The target, small ribosomal subunit protein uS11 from Korarchaeum cryptofilum: MSTERKGKIGVAHIYSSFNDTIVHITDITGAETLARYSGGMFVDADRLEGSPYAALKAAMAAAKEAQRKGITHLIVKVRAPGGIKSRIPGPGATAAIRGLSRSQLTLIRVEDVTPIPHDGCRRPHGRRGRRV

The starting binder, an antibody Fv: VH: EVQLVQSGAEVKKPGESLKISCKGSGYTFIKYFIGWVRQMPGKGLEWMGIIDPVGGSNRYSPSFQGQVTISADKSISTAYLQWSSLKASDTAMYYCARGLDPTESGNSLAYWGQGTLVTVSS VL: QSVLTQPPSVSGAPGQRVTISCTGSSSNIGVHSWVHWYQQLPGTAPKLLIYGNNKRPSGVPDRFSGSKSGTSASLAITGLQSEDEADYYCQSNDLSLEARVFGGGTKLTVL

This is the structural model for those sequences.
Amino acid sequence: MSTERKGKIGVAHIYSSFNDTIVHITDITGAETLARYSGGMFVDADRLEGSPYAALKAAMAAAKEAQRKGITHLIVKVRAPGGIKSRIPGPGATAAIRGLSRSQLTLIRVEDVTPIPHDGCRRPHGRRGRRV
Amino acid sequence: EVQLVQSGAEVKKPGESLKISCKGSGYTFIKYFIGWVRQMPGKGLEWMGIIDPVGGSNRYSPSFQGQVTISADKSISTAYLQWSSLKASDTAMYYCARGLDPTESGNSLAYWGQGTLVTVSS
Amino acid sequence: QSVLTQPPSVSGAPGQRVTISCTGSSSNIGVHSWVHWYQQLPGTAPKLLIYGNNKRPSGVPDRFSGSKSGTSASLAITGLQSEDEADYYCQSNDLSLEARVFGGGTKLTVL
């Protein structure tokens, strides 16, 4: 390391569906929850818990709480609901990342960690590997 | 059966501290938010705040921000409402309540504790 | 006083229909915030009566119904019975105040 920054790294787990967005910040190991906010804590309306507004507010609140607990840097892991066609996060994911960015926390990287549902149907070359 | 059991009535003097409790049973405690509601004598209901017991993340009504502390101990399925220095105006009934369905948010308060009467007088 | 305005009292005879209004604004009901309704019998904790504008939890009779239009909501009680004598509160979320808010409450008297 040619330059070492004194700071503490946390992990922001963003689960985003059309019904809600959850921003869950843990320590680097994932064992301890430092903050967990959902869009539903900020919005009480049909389908709006997953909205960009609700996601932004949840992310900003989570970042502030994590910062108070000493976090300076985040690795962001984004998870969609899953399923065969659902590799795209809900509408709140981009807003949540933007909310984390508006904090004083430095985002190290953003990873897509969406689970792949059909293990026996996995293709080595992606979804189009079966061109017969 | 879902139950929220609150600690007993309290009689206090101004300036004293107090922590009242709300113990949940009959469900998975960490899956649901817990809300707190105040009802002053002869008055209506006031939403005080909400907590996620997993990490203790909470949110207060602006009227109550800095006036009380909402916390939880998930190891004993218990949420708390706490004052560092009571005022006579804190005399009220205090209810805890759990949301109806985690997928629809914790905004509707479906299961209520029996209430804790707090009386603050000289 | 309250962000959500309810009449202080309403009354009706047994068997009749009554409605209780809940008037909000563009910062709460008008931005599609849900309206929930609670019944509080004398000396008891509140009970969820209607959630999500018009849905009944298990155990609530279908003579209780909710509706919402524009910036207002309404609770209707048909077939009024003496045990319906209680205080009724609406609740919604206000985006401007950044808080959940209850209406001021309506005392229902059964004549």
């Amino acid at each position: 390391m040619s330059t070492e920054r004194k700071g503490k790294i946390g992990v922001a787990h963003i689960y985003s569906s059309f019904n809600d967005t959850i921003v869950h910040i843990t320590d680097i190991t994932g064992a301890e929850t430092l903050a967990r906010y959902s869009g539903g804590m900020f919005v009480d309306a049909d389908r709006l818990e997953g909205s960009p507004y609700a996601a932004l507010k949840a992310a900003m609140a989570a970042a502030k709480e994590a910062q108070r607990k000493g976090i300076t840097h985040l690795i962001v892991k984004v998870r969609a609901p899953g399923g065969i066609k659902s590799r795209i996060p809900g509408p709140g994911a981009t807003a949540a990342i933007r909310g984390l960015s508006r904090s004083q926390l430095t985002l190290i990287r953003v990873e897509d960690v969406t689970p792949i549902p059909h293990d026996g149907c996995r293709r080595p070359h992606g979804r189009r590997g079966r061109r017969v | 059966e879902v139950q929220l059991v609150q600690s007993g009535a309290e009689v206090k003097k101004p300036g004293e501290s107090l922590k009242i409790s709300c113990k949940g049973s009959g469900y998975t405690f960490i899956k649901y938010f817990i809300g707190w509601v105040r009802q002053m004598p002869g008055k209506g209901l006031e939403w005080m705040g909400i907590i996620d017991p997993v990490g203790g993340s909470n949110r207060y009504s602006p009227s109550f921000q800095g006036q009380v502390t909402i916390s939880a101990d998930k190891s004993i399925s218990t949420a708390y409402l706490q004052w560092s220095s009571l005022k006579a105006s804190d005399t009220a009934m205090y209810y805890c309540a759990r949301g109806l369905d985690p997928t629809e948010s914790g905004n509707s308060l479906a299961y209520w504790g029996q209430g804790t009467l707090v009386t603050v007088s000289s | 006083q309250s962000v959500l305005t309810q009449p202080p009292s309403v009354s009706g005879a047994p068997g009749q229909r009554v409605t209780i209004s809940c008037t909000g604004s563009s910062s709460n009901i008008g931005v599609h915030s849900w309206v929930h309704w609670y019944q509080q019998l004398p000396g008891t904790a509140p009970k969820l009566l209607i959630y999500g504008n018009n849905k009944r939890p298990s155990g609530v009779p279908d003579r209780f119904s909710g509706s919402k239009s524009g910036t207002s909501a309404s609770l209707a009680i048909t077939g009024l019975q003496s045990e319906d004598e209680a205080d009724y509160y609406c609740q919604s979320n206000d985006l401007s105040l950044e808080a959940r808010v209850f209406g001021g409450g309506t005392k229902l008297t059964v004549l």

All structures and binding outcomes described here were computed, not measured. Residues are numbered sequentially along each chain; those marked VH or VL belong to the binder, and all others to the target.

The site ran from the strand bearing R36 and Y37, through the helical residues G40 to F42, into the loop from V43 to D46. VH covered the strand and M41, VL lay along the loop, and both chains hydrogen-bonded to D44. Salt bridges joined VH D52 to R36 and VL E98 to K57. Each variant was made from, and compared with, the best design so far, called the parent.

## Variant 1: VL L95→M

The binder was altered by VL L95→M, at a CDR-L3 leucine that only grazed F42, V43 and Y53. Its predicted grip on the target stayed much as it was, and the parent was retained. Methionine packed against V43 and Y53, but with contacts also shifting elsewhere, its longer reach apparently brought no net benefit.

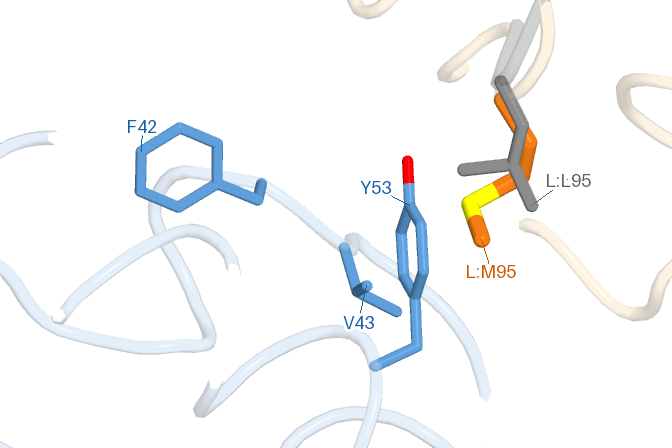
VL L95→M beside F42, V43 and Y53, with the old side chain in gray, the new one in orange and target residues in blue. In every panel, a dashed line is a polar contact in that particular model; the text counts only contacts that most of the models share.

## Variant 2: VH F33→L and VH S57→K

VH F33, in CDR-H1, rested on M41. VH S57, in CDR-H2, lay against Y37 and hydrogen-bonded to E65 and the R36 backbone. With leucine and lysine in their places, the predicted change in binding was a large decrease, and neither swap was kept. The binder could not be placed reliably. Losing the aromatic ring or putting a positive charge near R36 might have been responsible, but the two were not separated.

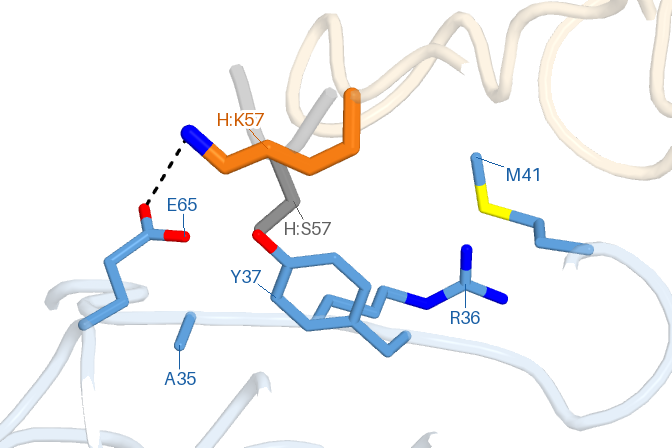
VH S57→K with R36, Y37 and E65.

## Variant 3: VH G55→Q and VL W34→N

VH G55, in CDR-H2, lay at the fringe of T33, E65 and K69. The framework residue VL W34 covered D44 to D46 and shared a backbone hydrogen bond with D44. The computed call on the pair was no real difference, so the parent stood.

Glutamine packed on T33, while asparagine kept the backbone bond and traded the ring's packing for a side-chain hydrogen bond to D44. These gains may have offset the losses, which included the VH D52 salt bridge.

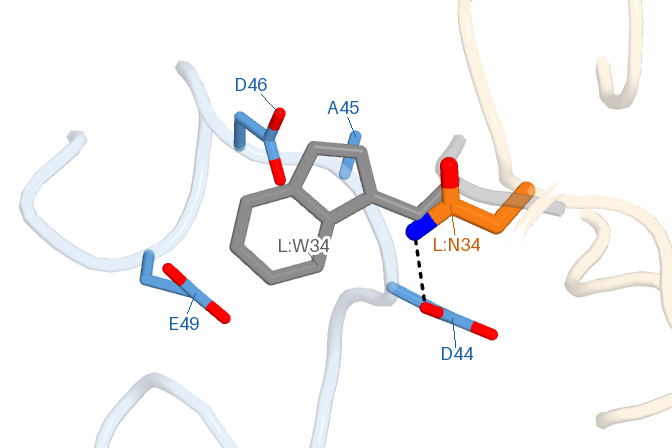
VL W34→N with D44, A45, D46 and E49.

## Variant 4: VH N107→M

In CDR-H3, VH N107 hydrogen-bonded to the G40 backbone and to D44, against which it also packed. It seemed that methionine left predicted affinity about where it was, and the swap was not kept. The new side chain lay against G40 and D44, and VL H32 gained contact with E49, perhaps compensating for the lost hydrogen bonds.

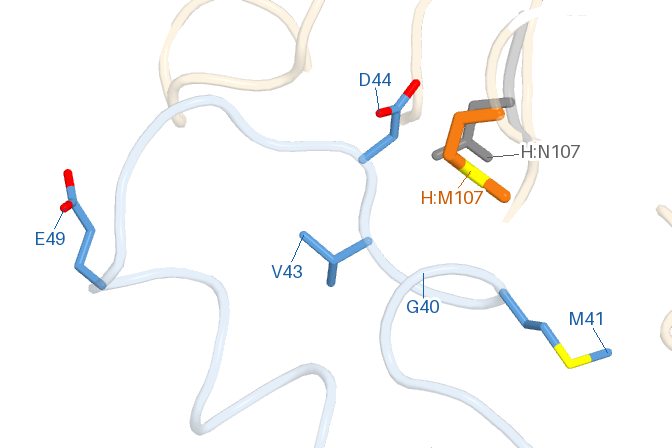
VH N107→M with G40, D44 and E49.

## Variant 5: VL S33→Q

VL S33, in CDR-L1, scarcely reached D44 and A45. Carrying glutamine there, the binder was improved in predicted binding and became the parent. VL Q33 hydrogen-bonded to the D44 backbone, suggesting that the longer, neutral amide spanned a gap that serine could not.

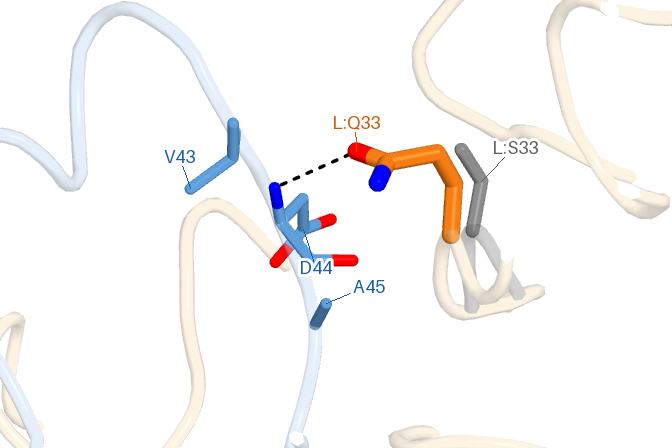
VL S33→Q with V43, D44 and A45.

## Variant 6: VH V54→F

VH V54, in CDR-H2, sat against T33 and R36. Should phenylalanine be adopted, the prediction ran, the target would be held more tightly. The swap joined VL Q33 in the new parent. The ring preserved valine's contacts and extended to H24, while VL L95 settled against Y53. A broad aromatic face probably covered this patch more fully than a small branched side chain.

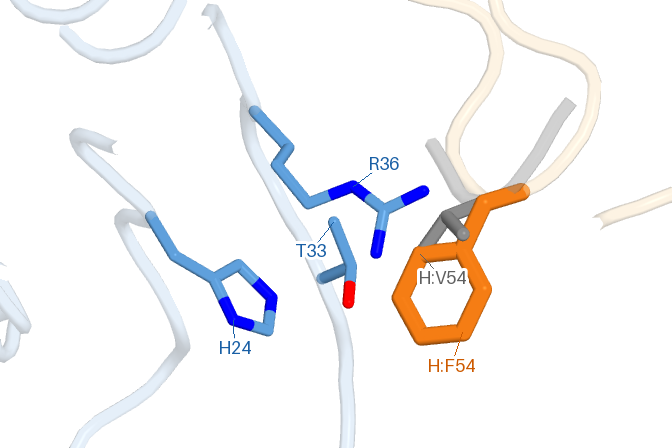
VH V54→F with H24, T33 and R36.

## Variant 7: VH S57→M

The binder was next altered by VH S57→M, removing the serine that met Y37, E65 and the R36 backbone. Its modelled grip was thereby loosened, and the parent remained.

Methionine packed along A35, R36, Y37 and E65 but made none of serine's hydrogen bonds. Nearby, VH N58 and VH R59 lost their bonds to Y37 and M41, and VH F54 left T33. The added bulk probably disturbed the close fit of CDR-H2 along the strand.

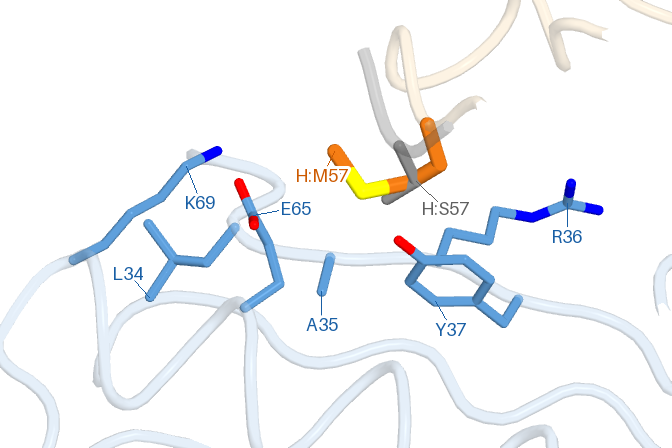
VH S57→M with A35, R36, Y37 and E65.

## Variant 8: VL Q33→K

Lysine replaced the CDR-L1 glutamine that bonded to the D44 backbone. The computed change in binding was a steep decrease, so glutamine stayed. No dependable pose emerged to explain this. Although lysine might seem a natural partner for an acidic loop, the neutral serine and glutamine both fared better, hinting that a charged group was hard to accommodate here.

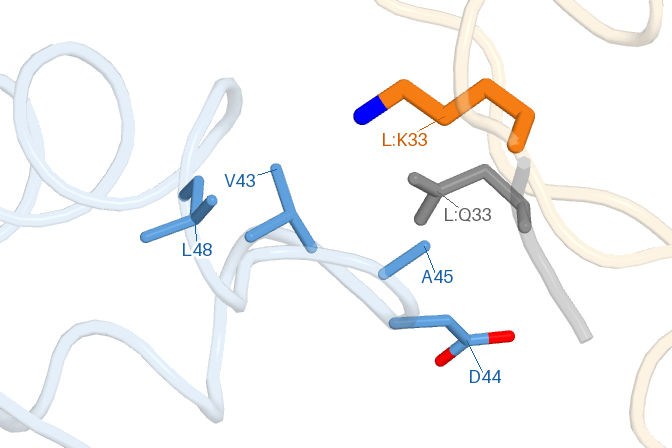
VL Q33→K with V43, D44, A45 and L48.

## Variant 9: VH F33→I and VL E98→Q

These swaps removed the ring resting on M41 and neutralized the CDR-L3 glutamate paired with K57. The call on predicted binding was far worse, and both were dropped. The binder's position was too uncertain for contacts to be read. Poorer packing, the missing charge pair or both could have accounted for the result.

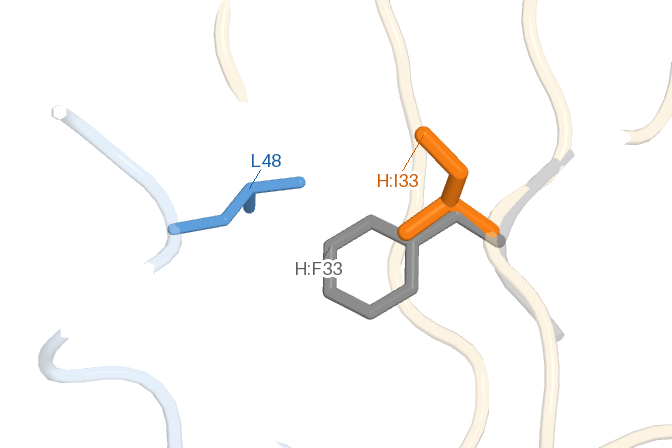
VH F33→I with L48, the old binder overlaid on the new pose.

## Variant 10: VH I50→L

VH I50, in CDR-H2, only brushed M41. Leucine appeared to leave the expected affinity roughly unchanged, and the parent was kept. It made only glancing contact with M41, R131 and V132, as might be expected of a conservative swap at a lightly engaged position. CDR-H1 also picked up contacts with R131 and V132, while VL L95 lost its packing on Y53.

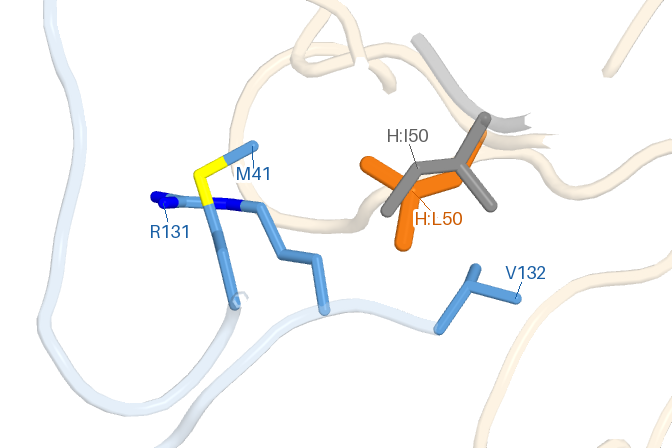
VH I50→L with M41, R131 and V132.

## Variant 11: VL E98→R

This swap reversed the charge of VL E98, the salt-bridge partner of K57. Carrying arginine, the binder was severely impaired in predicted binding relative to the parent, which stayed in place. No trustworthy model of the complex resulted. Repulsion from K57 was a plausible cause, and a need for negative charge here would also fit variant 9.

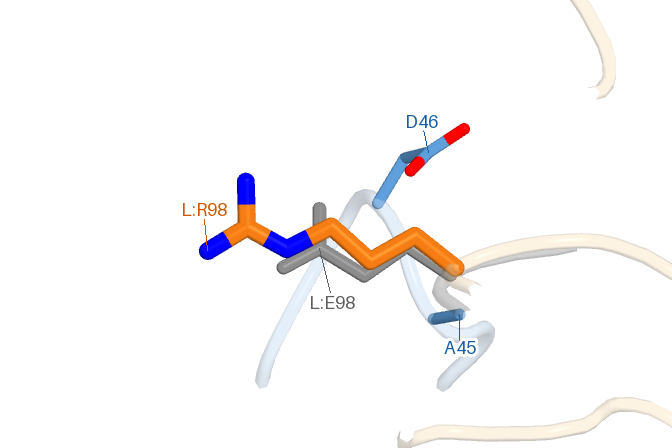
VL E98→R with A45 and D46, the old binder overlaid on the new pose.

## Variant 12: VH D52→Q

VH D52, in CDR-H2, formed the salt bridge with R36. Were glutamine adopted, the target was predicted to be held more weakly, so aspartate was retained.

Glutamine hardly met R36. Despite some gains elsewhere, VH F54 lost T33, and the hydrogen bonds from VH N58 to Y37 and VH N107 to D44 disappeared. Since variant 3 had lost the same bridge without net cost, the decline probably reflected this wider disturbance as well as the missing charge.

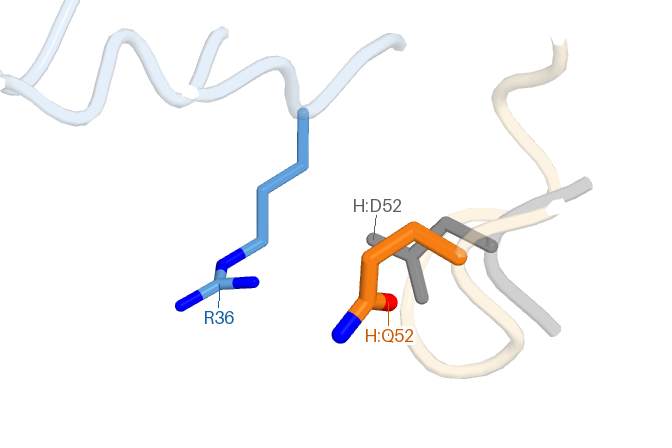
VH D52→Q with R36.

## Variant 13: VH E104→K and VL V31→A

VH E104, in CDR-H3, had no lasting contact with the target, and VL V31, in CDR-L1, merely skimmed L48. The binder was altered at both, to lysine and alanine respectively. Its predicted grip was thereby tightened, and this variant became the parent. Neither new residue engaged the target consistently, so direct contacts did not explain the gain. Altered overall charge or loop shape may have contributed, but neither swap could be credited alone.

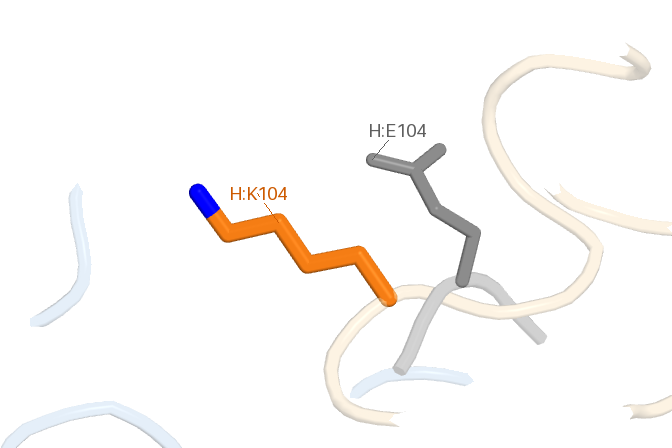
VH E104→K, with no target residue near enough to be drawn.

## Variant 14: VH S105→T

VH S105, in CDR-H3, lightly touched G40. For threonine, the predicted change in binding was essentially none, and the parent stood. The new residue remained at the margin of G40 and M41, where an extra methyl group presumably mattered little. VH K104 gained contacts with I22 and S38, without evident benefit.

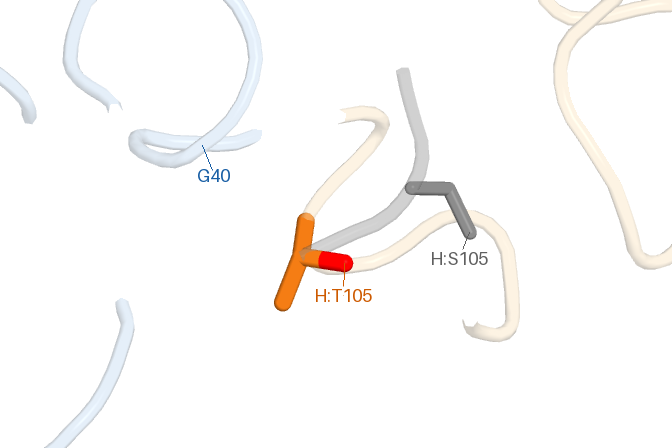
VH S105→T with G40.

## The final design

The best design overall was variant 13: VH: EVQLVQSGAEVKKPGESLKISCKGSGYTFIKYFIGWVRQMPGKGLEWMGIIDPFGGSNRYSPSFQGQVTISADKSISTAYLQWSSLKASDTAMYYCARGLDPTKSGNSLAYWGQGTLVTVSS VL: QSVLTQPPSVSGAPGQRVTISCTGSSSNIGAHQWVHWYQQLPGTAPKLLIYGNNKRPSGVPDRFSGSKSGTSASLAITGLQSEDEADYYCQSNDLSLEARVFGGGTKLTVL

It carried VH V54→F, VH E104→K, VL V31→A and VL S33→Q. Its predicted binding was far better than that of the starting binder, and its interface was modelled with moderate confidence.

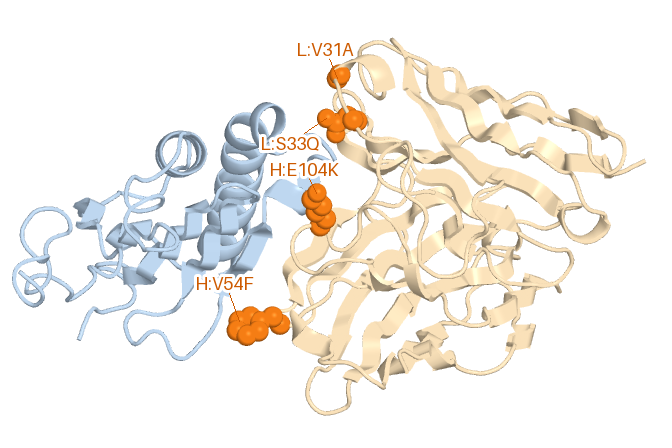
The final complex, with the target in pale blue, the binder in pale orange and the side chains that differ from the start as orange spheres.

Along the target's strand, the predictions favored an acid at VH 52 facing R36, an aromatic ring at VH 54 over H24, T33 and R36, and a small hydrogen-bonding residue at VH 57. At the D44 loop they favored a neutral amide at VL 33, long enough to reach the backbone, and opposite K57 they favored glutamate at VL 98. Phenylalanine at VH 33, against M41, seemed worth preserving, although it was never changed alone. Likewise, VH K104 and VL A31 were supported only as a pair.

VH N58, VH R59, VL H36, VL N93 and VL R100 supplied further hydrogen bonds but were never varied, while swaps at VH 50, VH 105, VH 107 and VL 95 made little difference. The predictions argued against positive charge at VL 33 or VL 98, against removing the acid at VH 52, and against a long side chain at VH 57, even one that added packing.